The target is a nuclear transport factor 2 family protein from an unclassified member of Candidatus Hydrogenedentes. Its binding site spans a helix, a strand and neighbouring loops, and the binder is a 65-residue helical miniprotein.

Target sequence: MKNSRTALMCLLGVFAVAGCQTGMSVDLGRITGSKLSDEEKIALVLEDVQRGMEGRRIYQVLAHVSRSYKDREGRDYEKLREDLNTLLRNYRAIKITRTPPRIRVQGDRARVIDTFGAIAESASPIEYPPMNLQGQVIIMMERFGDTWQIVEWGPIT

Starting binder: SAKEILEAMRYLLKSDKNFFLLKLIFKSLKSQFEKEMKKGVSEEDKREFEEYVEMYRERERRELQ

Backbone model:
């Protein structure tokens, strides 16, 4: 196996017998991120936001929020950051369940309908009662390079 | 318990929390109380709940103007 000719013959023989059946047919397009649809990219962003929320890692969440964020309640990026920080400092054991989001892409903008349930615990239950919330939000997103960013979180309905 | 949820709603509505957090917490408490109503709650507790829902709606109207 140390010599180039012997190693090549052994390698080809091993792949021909064990590794070359049907398990080696890989769609190379799926290996590269350049082949993901806009909807798939948006879904991955929302999954990473969910992981950031569940892990109480605010910067993982904010990495997906546009610095131009503005919502209908008048919050900008900094106010959203402050609100999320307060939420994540007071709630732990966050578990979020989601149905697949409904995504509509139009050019460089997208509208997302995200249906979810959330539970969380608090050490100060009178001031910060345990969270048990279900609902739907409309999330507006904009293209940012090869990915997407949140520009508005709508109200939970 | 239903009474614990009502106490939390009352405390929340009297607090100075910003509206984003107040809204999240209130929606959670409202949903939890509605589940308790399906098991059965006193008429006194139901009236108190309805009072708190109206107080929240008044707060919401002020915040959205």
């Amino acid at each position: 196996m140390k010599n180039s000719r012997t190693a090549l013959m052994c390698l080809l023989g091993v792949f021909a017998v064990a590794g070359c059946q049907t398990g080696m047919s890989v769609d190379l397009g799926r290996i590269t991120g350049s082949k993901l649809s806009d909807e798939e990219k948006i879904a991955l962003v929302l999954e990473d936001v969910q992981r950031g929320m569940e892990g109480r890692r605010i910067y993982q969440v904010l990495a997906h929020v546009s610095r131009s964020y503005k919502d209908r309640e008048g919050r900008d990026y900094e106010k959203l950051r402050e609100d999320l920080n307060t939420l994540l400092r007071n709630y732990r054991a966050i578990k979020i369940t989601r149905t697949p989001p409904r995504i509509r892409v139009q050019g460089d903008r997208a509208r997302v309908i995200d249906t979810f349930g959330a539970i969380a615990e608090s050490a100060s239950p009178i001031e910060y009662p345990p969270m048990n919330l279900q609902g739907q939000v409309i999330i507006m997103m904009e293209r940012f390079g090869d990915t997407w960013q949140i520009v508005e979180w709508g109200p939970i309905t | 318990s239903a009474k614990e949820i009502l106490e939390a709603m009352r405390y929340l509505l009297k607090s100075d929390k910003n509206f984003f957090l107040l809204k999240l917490i209130f929606k959670s408490l409202k949903s939890q109380f509605e589940k308790e109503m399906k098991k059965g709650v006193s008429e006194e507790d139901k009236r108190e709940f309805e009072e708190y829902v109206e107080m929240y709606r008044e707060r919401e109207r002020r915040e959205l103007q």

On the target, the helix supplies Asp83, Thr86 and Leu87, the strand runs through Met131, Asn132 and Leu133, and the loops add Glu73, Arg75, Tyr91, Ile156 and the stretch from Ile126 to Pro130. The starting binder meets this surface mainly with its second helix.

All structures and binding outcomes here are computed, not measured. Each design modifies the working design, the best one so far. Changes are always in the binder, and residues numbered above 65 always belong to the target.

Problem: Are Lys27Leu and Gln32Met together likely to harm binding?

Solution: No, they are predicted to be about neutral. Both sit in the second helix. Leu27 rests against target Ile156, which lysine only grazed, while Met32 gives up glutamine's hydrogen bond to the Pro130 backbone and most of its contact with Asn132. A nonpolar gain may offset a polar loss. The starting binder remains the working design.

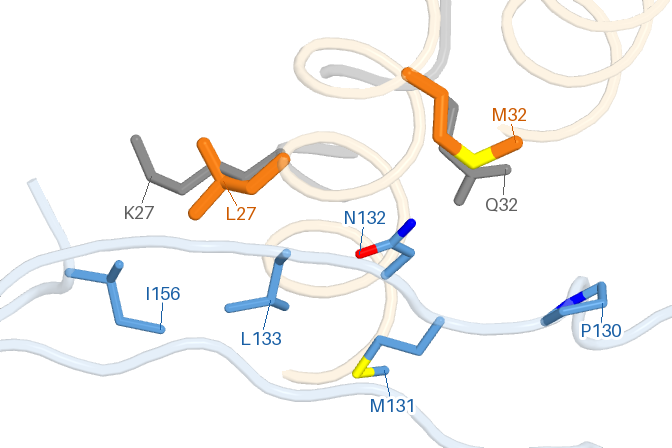
Gln32Met and Lys27Leu near target Pro130, Asn132 and Ile156, with old side chains gray, new ones orange and target residues blue. Only one of the repeated predictions is pictured each time, with dashes for its possible hydrogen bonds; the text counts only contacts that most of the models share.

Problem: Sort Lys17Arg with Leu21Asn into one of three bins: stronger binder, weaker binder or no change.

Solution: A much weaker binder, by prediction, and the pair is dropped. Lys17, in the loop before the second helix, hydrogen-bonds to the target's Glu127 backbone and lies against Tyr128, while Leu21 covers Thr86 and Leu87. The variant cannot be placed reliably. A polar asparagine plausibly suits that patch poorly, though either change could be responsible.

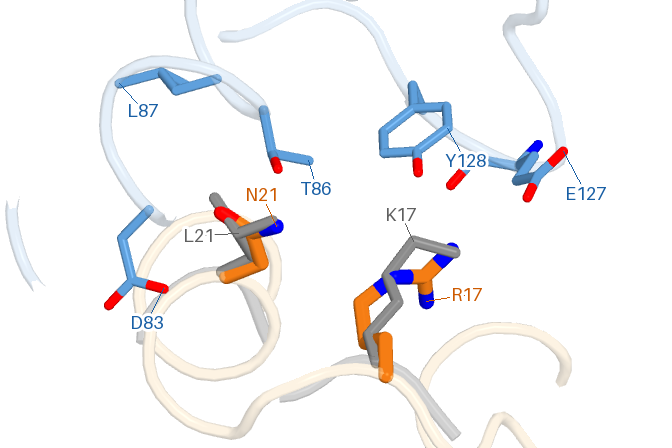
Leu21Asn and Lys17Arg overlaid on the earlier pose, near target Thr86, Leu87, Glu127 and Tyr128.

Problem: Should we expect Phe20Asp with Lys23Leu to leave binding intact, or alter it?

Solution: Expect it to become far worse. Early in the second helix, Phe20 lies against target Arg75 and Asp83, and Lys23 forms a salt bridge with Glu73. No dependable complex emerges for the variant, perhaps because it brings a carboxylate toward Asp83 while removing Glu73's positive partner. Neither change is kept.

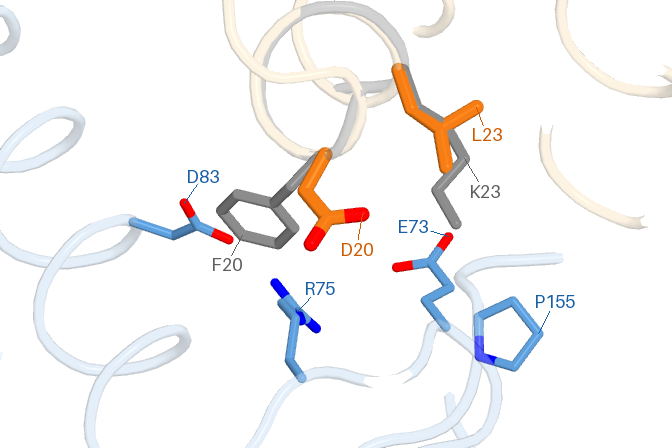
Phe20Asp and Lys23Leu superimposed on the earlier pose, beside target Glu73, Arg75 and Asp83.

Problem: Which direction does binding move with Phe20Thr and Lys23Gln?

Solution: Sharply downward in the prediction, so both are discarded. The binder's placement is again uncertain. Threonine has little of the ring's surface to offer target Arg75 and Asp83, and glutamine cannot form a salt bridge with Glu73. This pair of positions can evidently fail without an added negative charge.

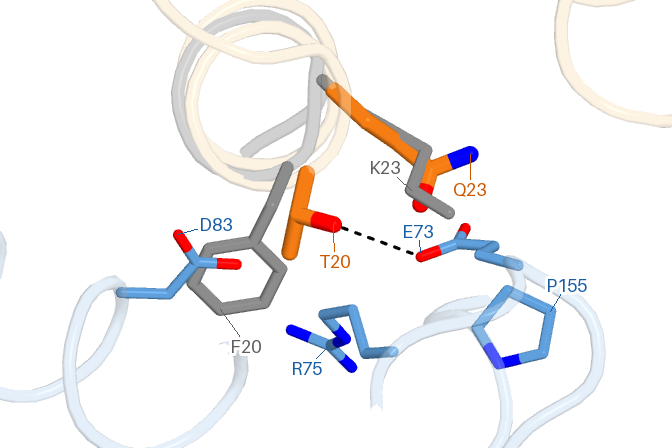
Phe20Thr and Lys23Gln with target Glu73, Arg75 and Asp83.

Problem: Is Tyr11His with Phe20Tyr likely to be harmful to binding?

Solution: Yes, it is predicted to be very harmful and is set aside. Tyr11, in the first helix, leans on target Ile126 and Glu127, whereas His11 finds no lasting partner. The binder adopts a different pose, with Tyr20 against target Leu36 and Lys41. Even an added hydroxyl may fit the original site badly, but its effect cannot be separated from the histidine's.

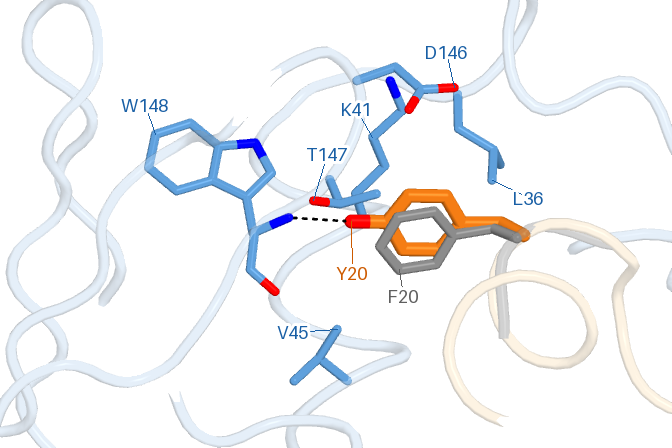
Phe20Tyr near target Leu36 and Lys41, with the old binder laid onto the new pose.

Problem: Does Phe20Lys with Lys23Ser belong under stronger binder, weaker binder or no change?

Solution: Weaker binder, by a wide predicted margin. Lys20 could in principle pair with target Asp83, but it would also approach Arg75, and serine cannot replace the salt bridge to Glu73. With no trustworthy pose, these explanations remain inferences. The working design stands.

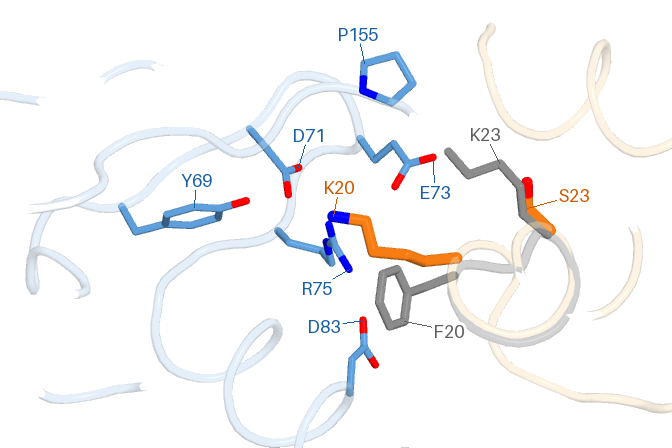
Phe20Lys and Lys23Ser placed on the earlier pose, near target Glu73, Arg75 and Asp83.

Problem: Should Tyr11Arg with Met37Leu leave binding as it is, or shift it?

Solution: It shifts predicted binding for the better. Arg11 keeps tyrosine's contact with target Ile126 but not with Glu127. Position 37, in the second helix, has no persistent target contact before or after. Elsewhere, binder Leu64 settles against Glu73. A positive charge may suit the acidic neighbourhood of Glu127, but Arg11 forms no salt bridge, and the contacts do not clearly explain the gain. Both changes enter the working design.

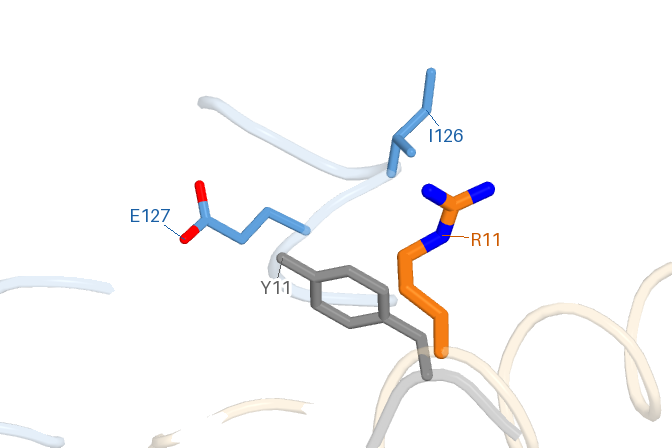
Tyr11Arg beside target Ile126 and Glu127.

Problem: Which way does binding go with Lys17Tyr and Gln32Arg?

Solution: Steeply downward, as modelled, and neither is kept. Tyr17 still meets target Tyr128 but loses lysine's hydrogen bond and packing with Glu127, and binder Arg11 leaves Ile126. Position 32 merely trades a glancing contact with Pro130 for one with Pro129. A looser hold on this target loop may outweigh new contacts at Thr86, Asn90 and Leu133.

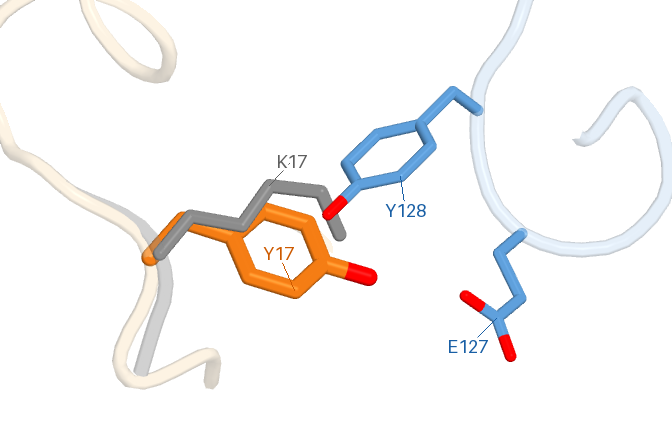
Lys17Tyr beside target Glu127 and Tyr128.

Problem: Are Leu29Val and Leu64Tyr likely to hurt binding?

Solution: Yes, the predicted harm is large, and both are rejected. Val29, in the second helix, still touches target Pro129, and Tyr64, in the tail, even adds a hydrogen bond to Glu73. However, binder Leu21 and Ile25 lose Tyr91, and Lys17 no longer rests against Glu127. The local contacts do not explain the drop, though these distant losses might.

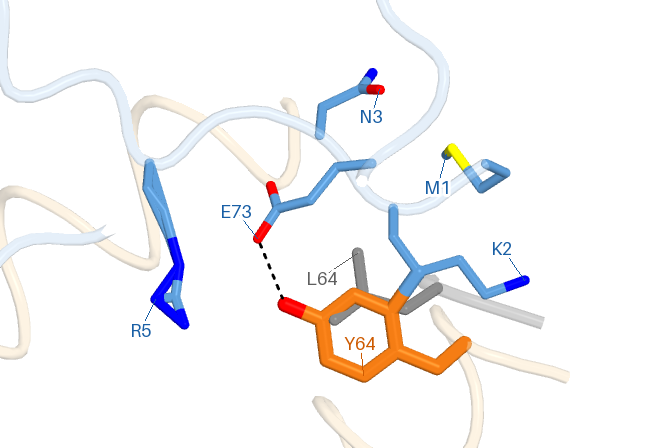
Leu64Tyr with target Glu73 and the target's N-terminal Met1, Lys2, Asn3 and Arg5.

Problem: Classify Asn18Lys with Phe20Lys as stronger, weaker or unchanged in binding.

Solution: Far weaker, according to the prediction. Loop residue Asn18 hydrogen-bonds to target Asp83, while Phe20 spans Arg75, Asp83 and Leu87. The variant has no convincing placement and is dropped. Lys20 has now failed alongside different partners, which casts suspicion on replacing the ring with a flexible, charged chain.

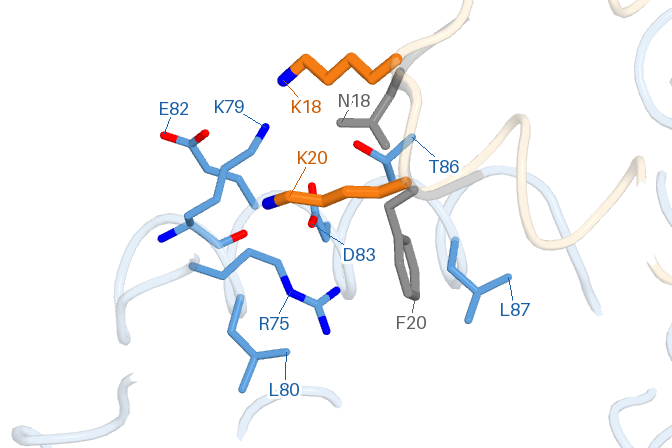
Phe20Lys and Asn18Lys overlaid on the earlier pose, near target Arg75, Lys79, Asp83 and Leu87.

Problem: Would you expect binding to stay intact with Lys27Val and Leu29Val, or to move?

Solution: It is expected to worsen greatly. Lys27 now lies along target Ile156 and hydrogen-bonds to its backbone, whereas Val27 only brushes Leu133. Val29 scarcely reaches Pro129. Valine is short and branches close to the backbone, so it may cost both reach and helix stability. The working design is retained.

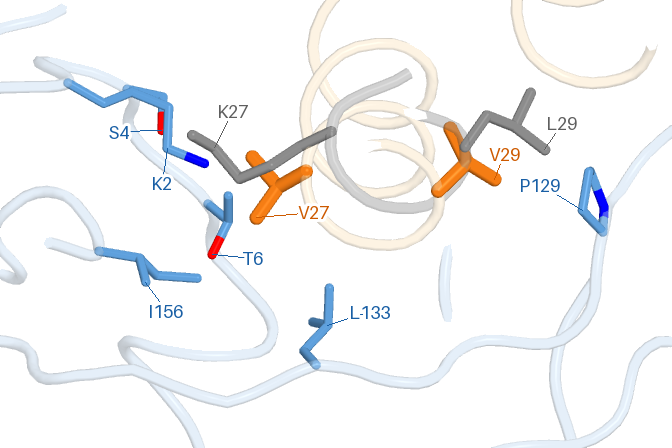
Lys27Val and Leu29Val near target Pro129, Leu133 and Ile156.

Problem: In which direction do Arg11Glu and Leu64Phe take binding?

Solution: Downward in the prediction, so they are not adopted. Glu11 loses the contact with target Ile126, possibly because nearby Glu127 repels it. Phe64 sits against Glu73 as leucine did, while binder Phe20 loses Arg75. The charge reversal is a reasonable suspect, although it is not tested alone.

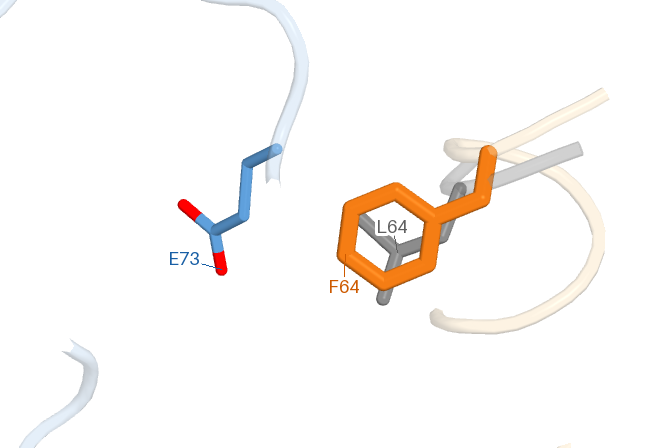
Leu64Phe beside target Glu73.

Problem: Is Lys17Leu with Glu54Lys likely to damage binding?

Solution: Yes, severe damage is predicted, and the pair is left behind. Leu17 keeps target Tyr128 but loses the hydrogen bond and packing with Glu127. Binder Arg11 leaves Ile126, while Leu21 gains Asn90. Position 54, in the third helix, makes no stable target contact in either form. The resemblance to the Tyr17 design suggests that lysine helps secure the target loop.

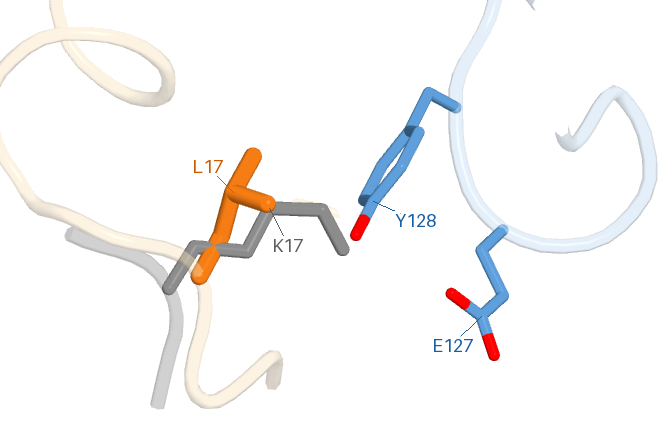
Lys17Leu next to target Glu127 and Tyr128.

Problem: Which bin fits Lys17Glu with Leu21Pro: stronger binder, weaker binder or no change?

Solution: A much weaker predicted binder, with no reliable pose. Glutamate would put negative charge beside target Glu127. Proline removes the leucine that contacts Leu87, Tyr91 and Tyr128, and may also distort the second helix. Either could be enough, and neither is carried forward.

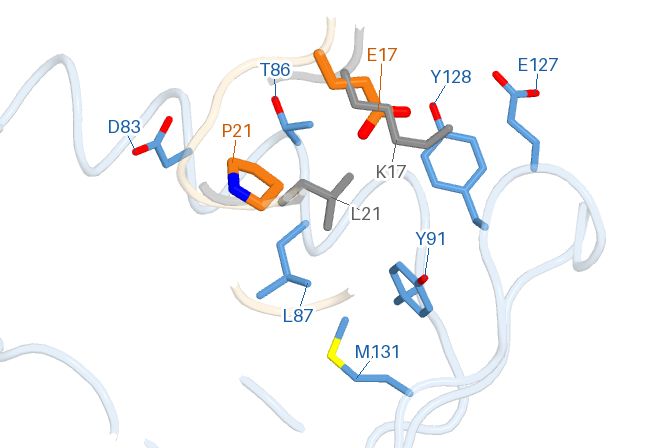
Leu21Pro and Lys17Glu laid onto the earlier pose, near target Leu87, Tyr91, Glu127 and Tyr128.

Problem: Should we expect Asn18Asp with Leu24Phe to preserve binding, or alter it?

Solution: Expect a large turn for the worse. Asp18 forms salt bridges with target Arg75 and Lys79, but faces a like charge in Asp83, formerly a hydrogen-bond partner. Phe24 meets Ile156 instead of Leu87 and Met131, and binder Leu21 and Ile25 lose Tyr91. New charge pairs, including Lys17 with Glu127, apparently cannot repay the repulsion and disturbed nonpolar packing. Both changes are dropped.

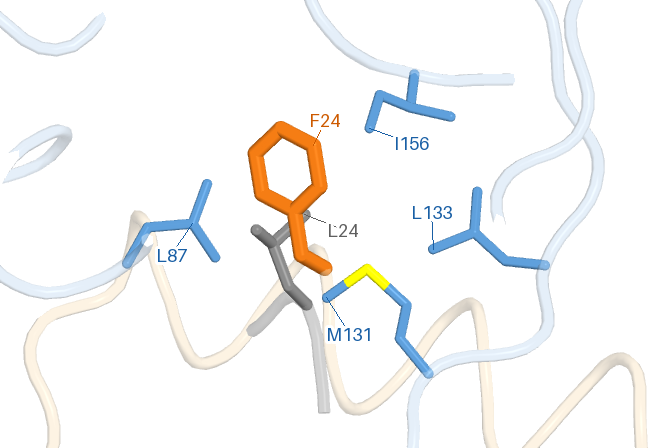
Leu24Phe among target Leu87, Met131, Leu133 and Ile156.

Problem: Where does binding move with Phe20His and Lys27Ile?

Solution: Nowhere much; the prediction stays about flat although the pose shifts. His20 keeps target Arg75 and exchanges Asp83 and Leu87 for packing and a hydrogen bond with Glu73. Ile27 leaves Ile156 for target Leu8. Histidine may serve because it is a compact, flat ring that also makes polar contacts. With no gain, the working design stays as it is.

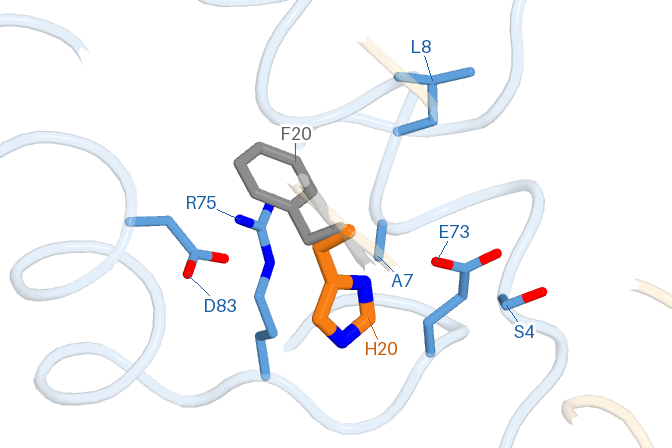
Phe20His near target Glu73, Arg75 and Asp83, with the old binder superimposed on the new pose.

Problem: Are Phe20Trp and Lys23Leu likely to be harmful to binding?

Solution: Yes, strongly so in the prediction, and they are discarded. In a shifted pose, Trp20 retains only Asp83 among phenylalanine's target partners, and Leu23 offers nothing in place of the Glu73 salt bridge. Binder Leu21 also loses Leu87 and Tyr91. The larger ring may displace the helix, but the missing charge could matter as much.

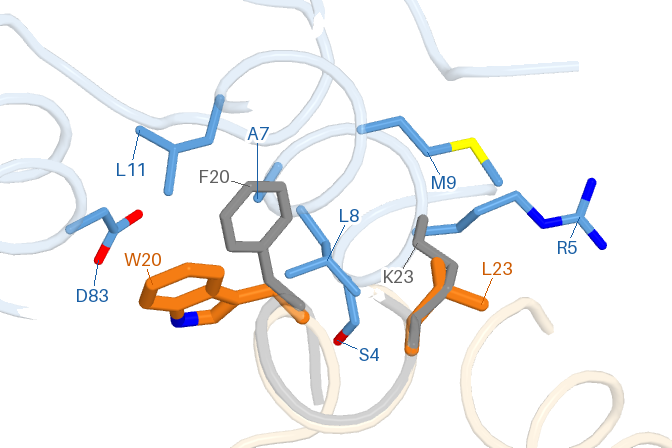
Phe20Trp and Lys23Leu near target Leu8, Leu11 and Asp83, with the old binder laid onto the new pose.

Problem: Sort Asn18Arg with Leu21Met as a stronger binder, a weaker binder or no change.

Solution: A stronger binder, by prediction. Arg18 replaces the hydrogen bond to target Asp83 with a salt bridge, despite approaching the like charge of Lys79. Met21 keeps Leu87, Tyr91 and Tyr128 and adds Thr86. Binder Phe19, Leu24 and Leu64 gain Glu73, Leu133 and Arg72 respectively, while Phe20 loses Arg75 and Ile25 loses Tyr91. Charge pairing and a flexible nonpolar chain may both contribute, and both changes join the working design.

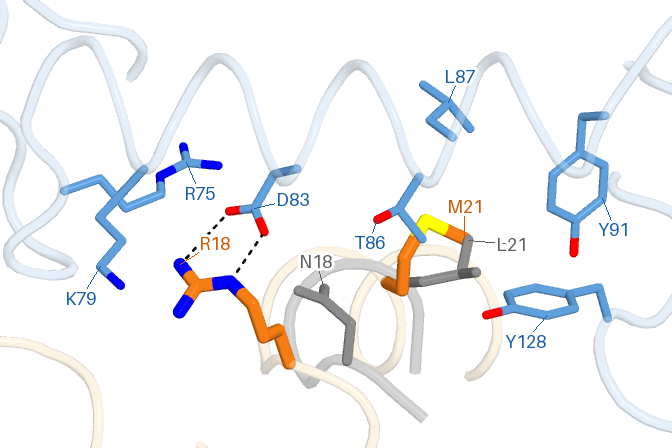
Leu21Met and Asn18Arg with target Lys79, Asp83, Thr86, Leu87, Tyr91 and Tyr128.

The best design overall carries Tyr11Arg, Asn18Arg, Leu21Met and Met37Leu. It is predicted to bind far better than the starting binder, and its interface is modelled with confidence.

Final binder: SAKEILEAMRRLLKSDKRFFMLKLIFKSLKSQFEKELKKGVSEEDKREFEEYVEMYRERERRELQ

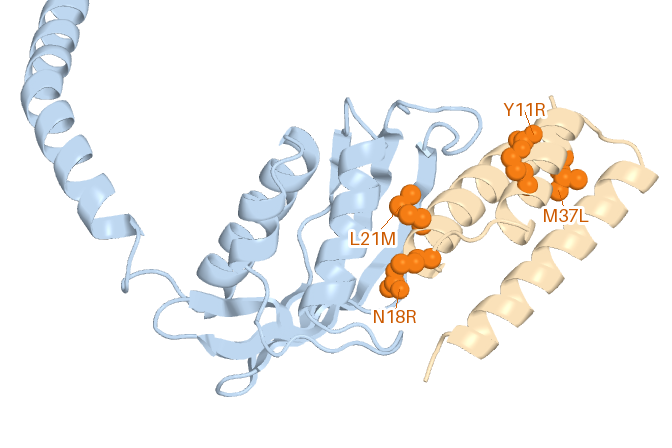
The whole final complex, with the target pale blue, the binder pale orange and side chains that differ from the start as orange spheres.

Because the changes come in pairs, preferences at single positions are inferred. The predictions favor a helix with a nonpolar centre: binder Phe20, Met21, Leu24 and Ile25 together cover target Leu87, Tyr91, Tyr128, Pro129, Met131 and Leu133, while the small Ser28 hydrogen-bonds to the Asn132 backbone. Position 20 appears to need a compact ring, with histidine the only replacement found in a design that holds its ground.

Around that centre, the predictions favor long, positive side chains on the binder: Arg11 against Ile126, Lys17 at the Glu127 backbone, Arg18 paired with Asp83, and Lys23 paired with Glu73. Lys27 reaches Ile156, though designs with leucine or isoleucine there fare about as well as their parents. In the tail, Leu64 and Gln65 add contacts around target Arg72.

The predictions disfavor designs that replace Lys17 or Lys23, put acidic residues at 11, 17, 18 or 20, enlarge Phe20 or Leu24, place asparagine or proline at 21, or shorten Leu29 to valine. They also suggest that a new hydrogen bond or salt bridge is of little help when the central packing comes apart.